# A minibinder for an OmpR/PhoB-type domain

The target was an OmpR/PhoB-type domain-containing protein from an Actinomycetes bacterium.

Target sequence: MQMDLSQHTFTIDGKTVALTNTEFQFLQLLMENPQRVFSRNQILEAIGVMKGLGTDHIVDSHASRLRTKIRANGGPEVIAVIRSVGFRLADPLPTEV

Starting binder, 63 residues: SRIKRILFAPKGRLIYLEYEGKIEAYHMKTGITVVVPLTDNVRESYLRAYRLMMRKVEEYENQ

The two are predicted to dock like this:
């Protein structure tokens, strides 16, 4: 699974997968900082969404859409939720036999 | 410097951050990081990062 930041492209197994700009920015934030946990407010700020009333659910919706798109294209789990803290890049576990 | 490419390699629990002249690799489980030069032989540069990482992970886990 690869992001090309110069071309603004996302590929799984060599095939381009279309992300919205905010979906791309969300994934980029996590993948550039693979050991960081980001709060919902930090994610909103990074993807250029104005903080306001009810904006926290936007991050959960983006996370859900990203997971669905990536899974549908044969990609790994990419987003881990740290309860009461935020989101980080998932640590993929080996597949059992 | 600016990141050009990000490669997520889940089988080894690795992520690679490619810069203009270097590759940084992160091991998701241990948090170990390595840095190697990115040469014109891009494939060999990634293999060096992988081999160095696996050596460090093995040393860490054998403590």
């Amino acid at each position: 699974m690869q992001m090309d930041l110069s071309q603004h492209t996302f590929t799984i197994d060599g095939k381009t997968v279309a992300l919205t700009n905010t979906e791309f920015q969300f994934l980029q934030l996590l993948m550039e900082n693979p050991q960081r946990v980001f709060s919902r407010n930090q994610i909103l700020e990074a993807i250029g969404v104005m903080k306001g009333l009810g904006t926290d659910h936007i991050v959960d919706s983006h996370a859900s859409r990203l997971r669905t798109k990536i899974r549908a294209n044969g990609g790994p789990e990419v987003i881990a939720v740290i309860r009461s803290v935020g989101f980080r890049l998932a640590d993929p576990l080996p597949t059992e036999v | 410097s600016r990141i050009k490419r990000i490669l997520f390699a889940p089988k080894g629990r690795l992520i690679y951050l490619e810069y203009e002249g270097k590759i940084e690799a992160y091991h998701m489980k241990t948090g170990i990081t390595v840095v190697v030069p990115l040469t014109d032989n891009v494939r060999e540069s990634y293999l060096r990062a992988y081999r160095l990482m696996m050596r460090k992970v093995e040393e860490y886990e054998n403590q």

All structures and changes in binding described here were predicted by a model, not measured in the laboratory.

## The paired strands

The first candidate carried K4D. In the binder's first strand, K4 had made a backbone hydrogen bond with target L5. The candidate ranked lower than the starting design, which remained the running best. Aspartate kept the bond, while binder I15 shifted from target M31 to L89 and binder M28 left target P34. A negative charge may have been unwelcome near the target's acidic D4 and E32.

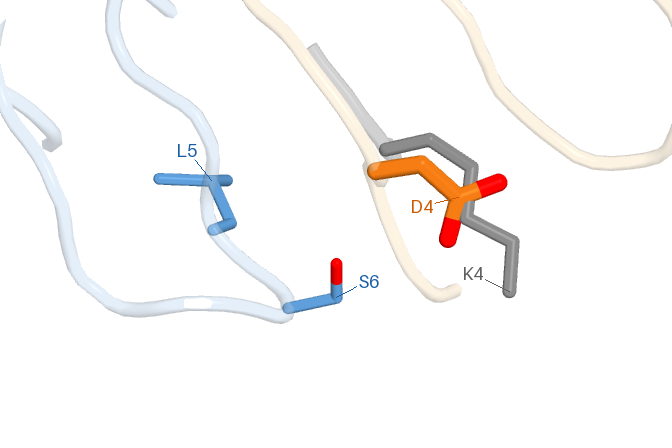
K4D beside target L5 and S6, with the old side chain in gray, the new one in orange and target residues in blue. Throughout, dashed lines are the polar contacts of just the one model drawn; a bond that most other predictions lack is treated as absent in the text.

K4L+F8W+P10V+I15F changed K4 and three nonpolar residues. Binder F8 had paired its backbone with target M1 and sat among M1, M31, P76, V78, L89 and P92; binder P10 had touched target P76 and P92, and binder I15 target M31 and P34. This candidate scored far below the running best, and the model could not place it reliably. The larger aromatic rings may have overcrowded the surface around target M31, though neither was tested alone.

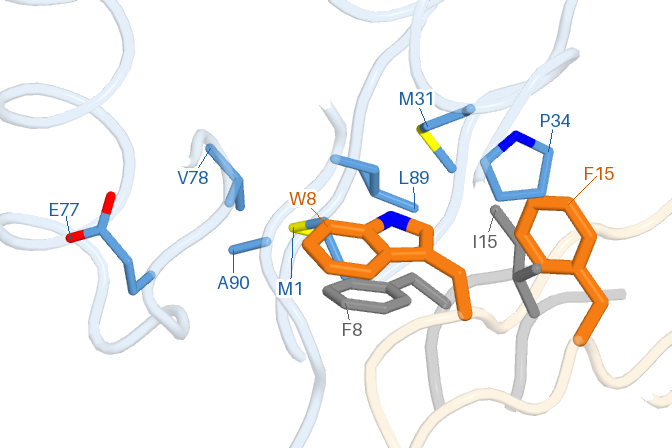
F8W and I15F among target M1, M31, P34, V78 and L89.

K4H+R5Y+L7F+I15T again altered K4 and I15. It also replaced binder R5, which had lain against target Q2 and formed a salt bridge with D4, and binder L7, which had only grazed target M1 and Q2. By the model, it was far less likely to bind. No dependable arrangement emerged, perhaps because a charge pair and some nonpolar surface were removed together.

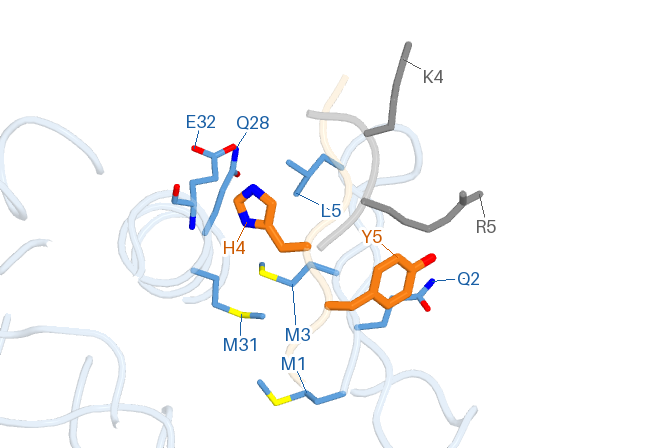
R5Y and K4H laid onto the earlier design's pose, near target Q2, M3, L5 and E32.

## The loop beside target D91

M28L changed a binder loop residue that had rested against target P34, L89 and D91. The candidate ranked higher and became the running best. Leucine retained only the contact with target D91, so the contacts did not explain the gain. Its branched, less flexible side chain may have suited the loop better than methionine.

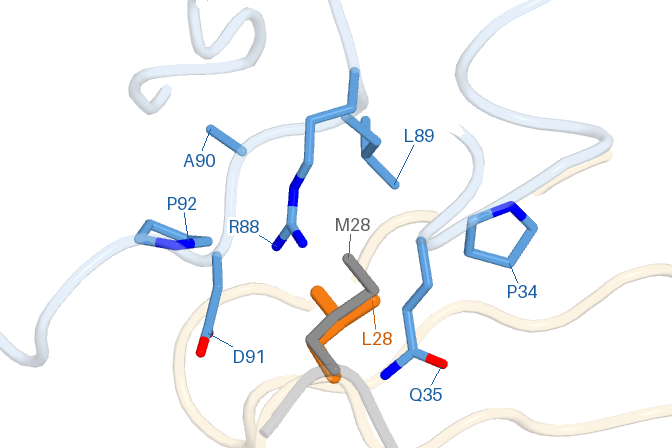
M28L beside target P34, L89, D91 and P92.

K4I+I6A+R13K was built on the M28L design. Besides K4, it changed binder I6, which had paired with the backbone of target M3 and touched M3, L5 and M31, and binder R13, which had formed a salt bridge with target D91 and touched P94. It scored below the running best. The backbone bonds survived, but the alanine side chain reached only target M31, lysine scarcely met target D91, and binder L28 lost that residue too. Minor additions, binder L7 on target Q2 and binder I15 on target L89, apparently did not compensate.

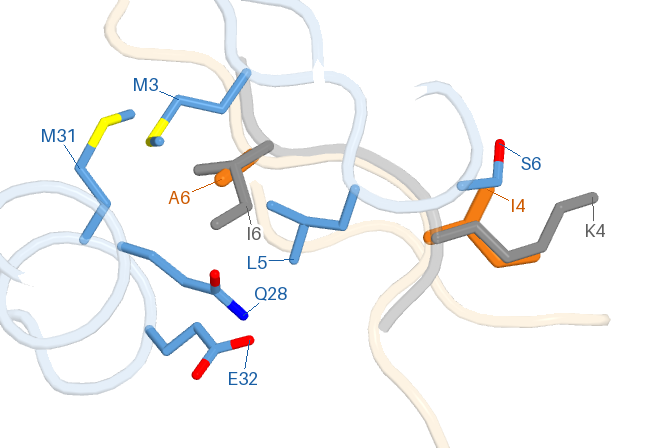
I6A and K4I near target M3, L5, M31 and E32.

## The surface around target M31

K4N+I6F+P10G replaced the binder residue paired with target L5, the isoleucine against target M3, L5 and M31, and the proline against target P76 and P92. It ranked far lower than the running best, and its position on the target was uncertain. Phenylalanine may have been too bulky, while asparagine and glycine could have loosened the strand and its following loop.

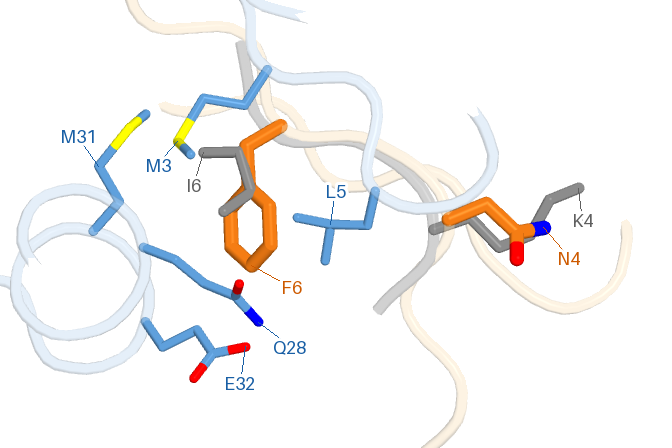
I6F and K4N near target M3, L5, Q28 and M31.

L17Q altered the binder's second strand, where leucine had only brushed target M31 and E32. The candidate was far less likely to bind, by the model, which found no convincing placement for it. Such marginal contacts could not account for the drop. In this sequence, a polar side chain may have disturbed the binder's own packing.

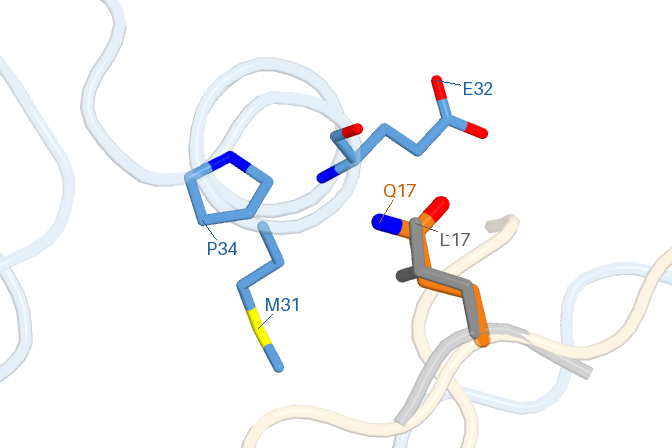
L17Q laid onto the earlier design's pose, beside target M31, E32 and P34.

F8Y added a hydroxyl to the binder ring lodged among target M1, M31, P76, V78 and P92. It ranked about level with the running best and was not kept. Tyrosine occupied the same pocket, touching target L89 in place of P92, and hydrogen-bonded to the backbone of target E77 and A90. Those bonds may have just repaid the cost of taking the hydroxyl out of water.

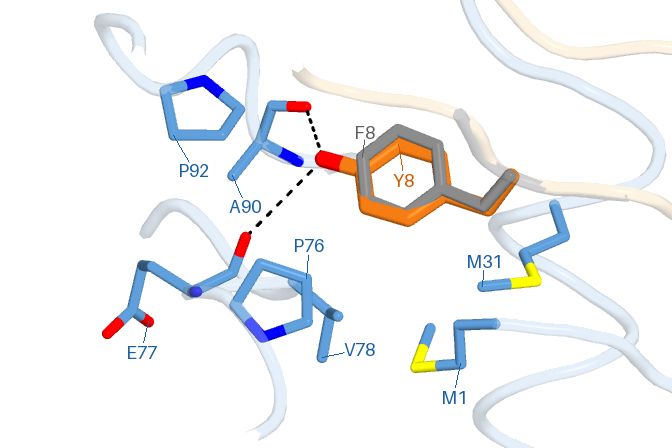
F8Y among target M1, M31, P76, E77, V78 and A90.

R5K+I15T+Y26M reached across three binder strands. R5 had engaged target Q2 and D4, I15 target M31 and P34, and Y26 target P34. The candidate scored far below the running best. Lysine touched target D4 without a salt bridge, threonine only skimmed target P34 and L89, and methionine lay against target P34 and Q35. Among other shifts, binder I6 lost its packing with target M3. The missing charge pair and thinner nonpolar cover were both plausible causes.

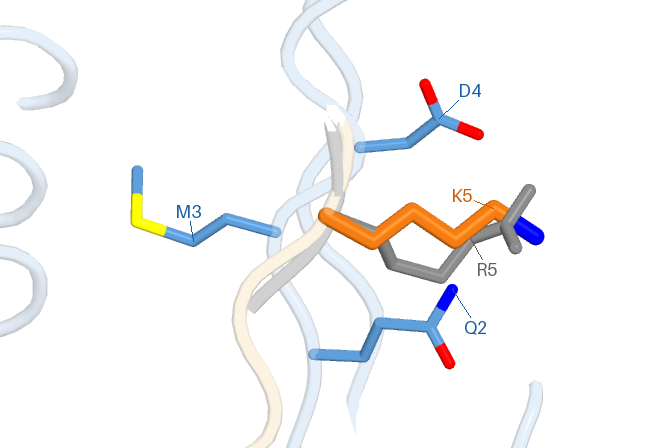
R5K beside target Q2, M3 and D4.

R5E+I15L+L28A+K29P revisited binder R5, the partner of target D4, and I15, which met target M31 and P34. In the loop, binder L28 had touched target D91, and binder K29 had barely reached it. The candidate ranked far lower, without a trustworthy model of the complex. Glutamate probably faced repulsion from target D4, and alanine followed by proline may have reshaped the loop.

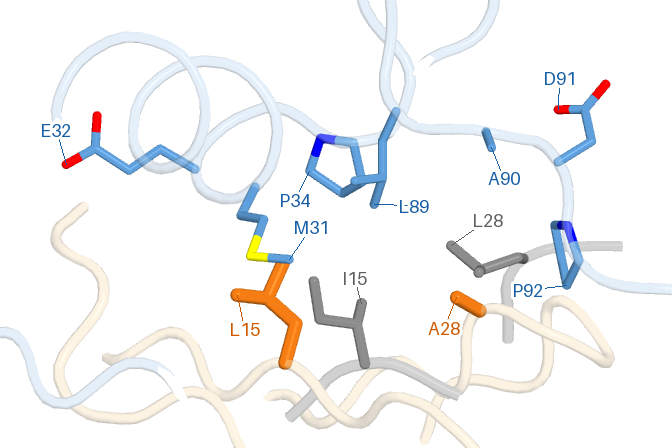
I15L and L28A near target M31, P34, L89 and D91.

L7V+F8Y+I15V combined the pocket tyrosine with two smaller side chains. Binder L7 had grazed target M1 and Q2, F8 had filled the pocket, and I15 had covered target M31 and P34. By the model, this candidate was more likely to bind, and it became the running best. Binder V7 settled against target Q2, Y8 again bonded to the backbone of target E77 and A90, and V15 kept only target P34. Packing of binder R5 with target Q2 and of binder I6 with target M3 lapsed. Since F8Y alone had been neutral, one or both valines probably mattered, perhaps by favoring the strand conformation or accommodating the tyrosine.

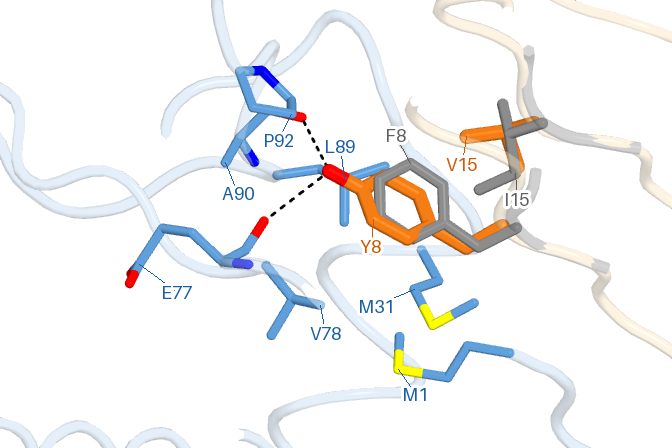
F8Y and I15V among target M31, E77, V78, L89 and A90.

## The flanks of the aromatic pocket

S1Y+K4M+L28P was made on this updated design. Binder S1 had no lasting contact, K4 had paired with target L5, and L28 had touched target D91. The candidate scored far below the running best. The new tyrosine stayed free, methionine kept the backbone bond, and proline met target D91 and P92. Binder Y8 gained contacts with target A90 and D91, but binder P10 left target P76 and P92, and binder G31 lost its hydrogen bond to target Q35. A stiffened loop may have tilted the binder away from these outer contacts.

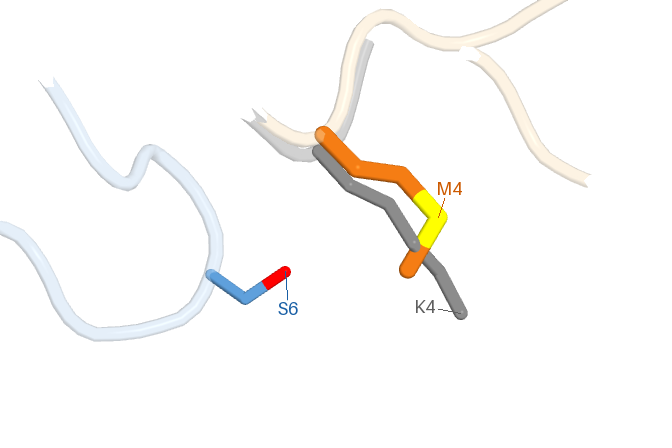
K4M beside target S6.

V7L+Y8F+R13Y+Y26E restored the original residues facing target Q2 and the pocket. It also replaced binder R13, bridged to target D91, and Y26, resting on target P34. It was far less likely to bind, by the model, and had no well-defined docking position. Because binder L7 and F8 had been tolerated earlier, the likelier causes were removal of the salt bridge and a charge placed against the target's nonpolar proline.

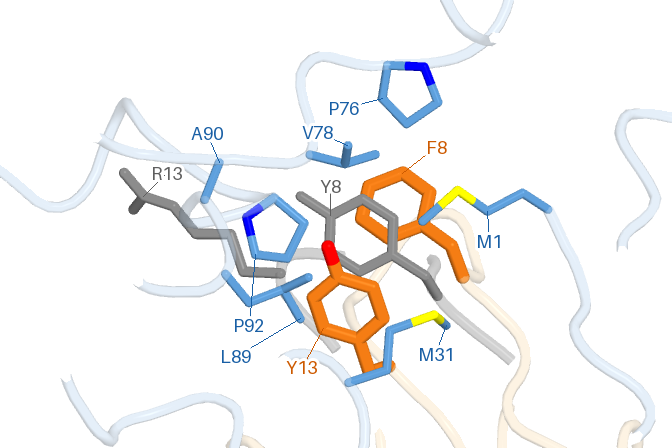
Y8F and R13Y near target M31, V78, L89, A90 and P92.

K4I+V7I+L28G changed binder residues that had met target L5, Q2 and D91, respectively. The candidate ranked far lower. Binder I4 now paired with target M3 instead of L5, and its side chain lay against target L5, M31 and E32, the place previously held by binder I6. The strand had apparently slipped by two residues. Binder I7 had no steady contact, G28 hardly reached target D91, and P10 left both target prolines. K4I had earlier appeared without this slip, so the combination was probably responsible.

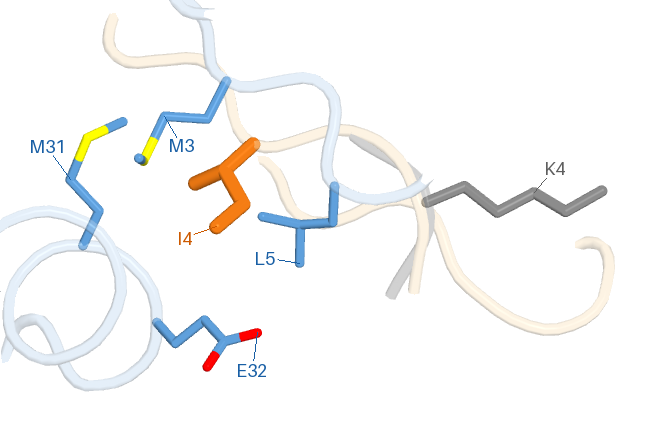
K4I near target M3, L5, M31 and E32, with the old binder laid onto the new pose.

## Target M31 and E32 and the neighboring pocket

L17Q was tried again, now with V7, Y8 and V15 in the binder. Leucine had still made only glancing contact with target M31 and E32. The candidate scored about the same as the running best and was not retained. Glutamine hydrogen-bonded to the backbone of both target residues, perhaps just offsetting the loss of a nonpolar side chain. The contrast with its earlier result suggested that the intervening substitutions had made glutamine tolerable.

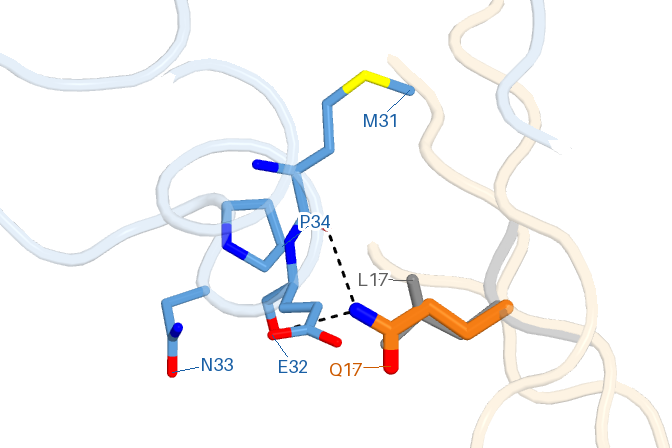
L17Q beside target M31, E32, N33 and P34.

P10S+G12A+L17Q+G31S joined that substitution to three others. Binder P10 had touched target P76 and P92, G12 had no regular partner, and the backbone of G31 had bonded to target Q35. This candidate ranked higher and became the running best. Binder S10 kept both proline contacts, Q17 again bonded to the backbone of target M31 and E32, and neither A12 nor S31 held a steady contact. Binder Y8 lost its bond to target E77. As glutamine alone had been neutral, the contacts offered little explanation; replacing flexible glycines may have steadied the fold.

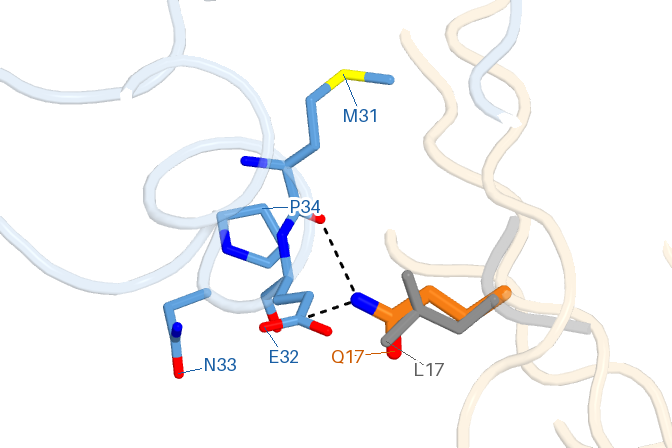
L17Q, as part of the combined substitution, with target M31, E32, N33 and P34.

I6T+Y8L+S10L changed binder I6, which had lain against target L5, M31 and E32, the pocket residue Y8, and S10 beside target P76 and P92. It scored far below the running best, and the model gave no reliable complex. Threonine probably offered too little nonpolar surface, and leucine at position 8 could supply neither the ring's breadth nor its hydrogen bond.

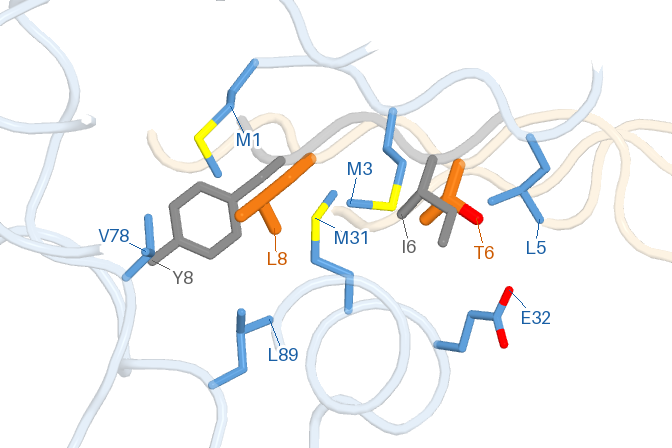
Y8L and I6T among target M1, M3, L5, M31, V78 and L89.

## The whole interface

The best design overall carried L7V+F8Y+P10S+G12A+I15V+L17Q+M28L+G31S. It ranked far higher than the start, and its interface was predicted with confidence.

Final binder: SRIKRIVYASKARLVYQEYEGKIEAYHLKTSITVVVPLTDNVRESYLRAYRLMMRKVEEYENQ

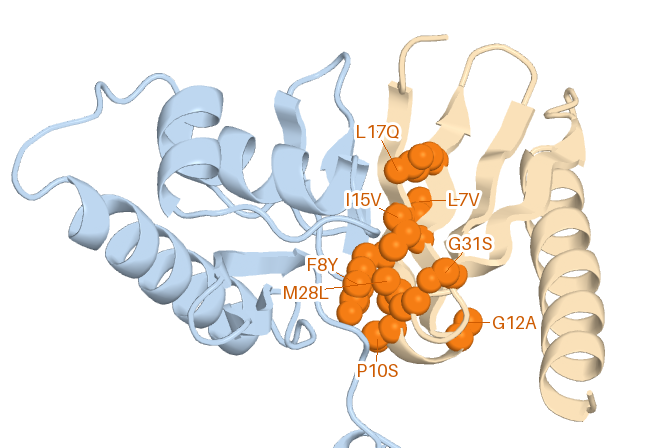
The final complex, with the target in pale blue, the binder in pale orange and side chains that differ from the start as orange spheres.

The predictions favored a binder strand whose positions 4, 6 and 8 paired with the backbone of target L5, M3 and M1. Isoleucine at 6 covered the surface around target M31, and phenylalanine or tyrosine at 8 filled the adjoining pocket, with tyrosine faring best alongside valines at 7 and 15. Arginines at 5 and 13 met target D4 and D91, tyrosine at 26 covered target P34, and leucine was preferred to methionine at 28. Glutamine at 17 could bond to the target backbone, but was tolerated only in the later sequences.

The predictions disfavored aspartate at binder position 4, and every other candidate that replaced K4 also fell. So did those that replaced either arginine or I6, put tryptophan or leucine at 8, or put alanine, proline or glycine at 28, although these warnings all came from combined substitutions. Added hydrogen bonds alone did not lift a candidate; those that rose kept the strand pairing, the filled pocket and both salt bridges.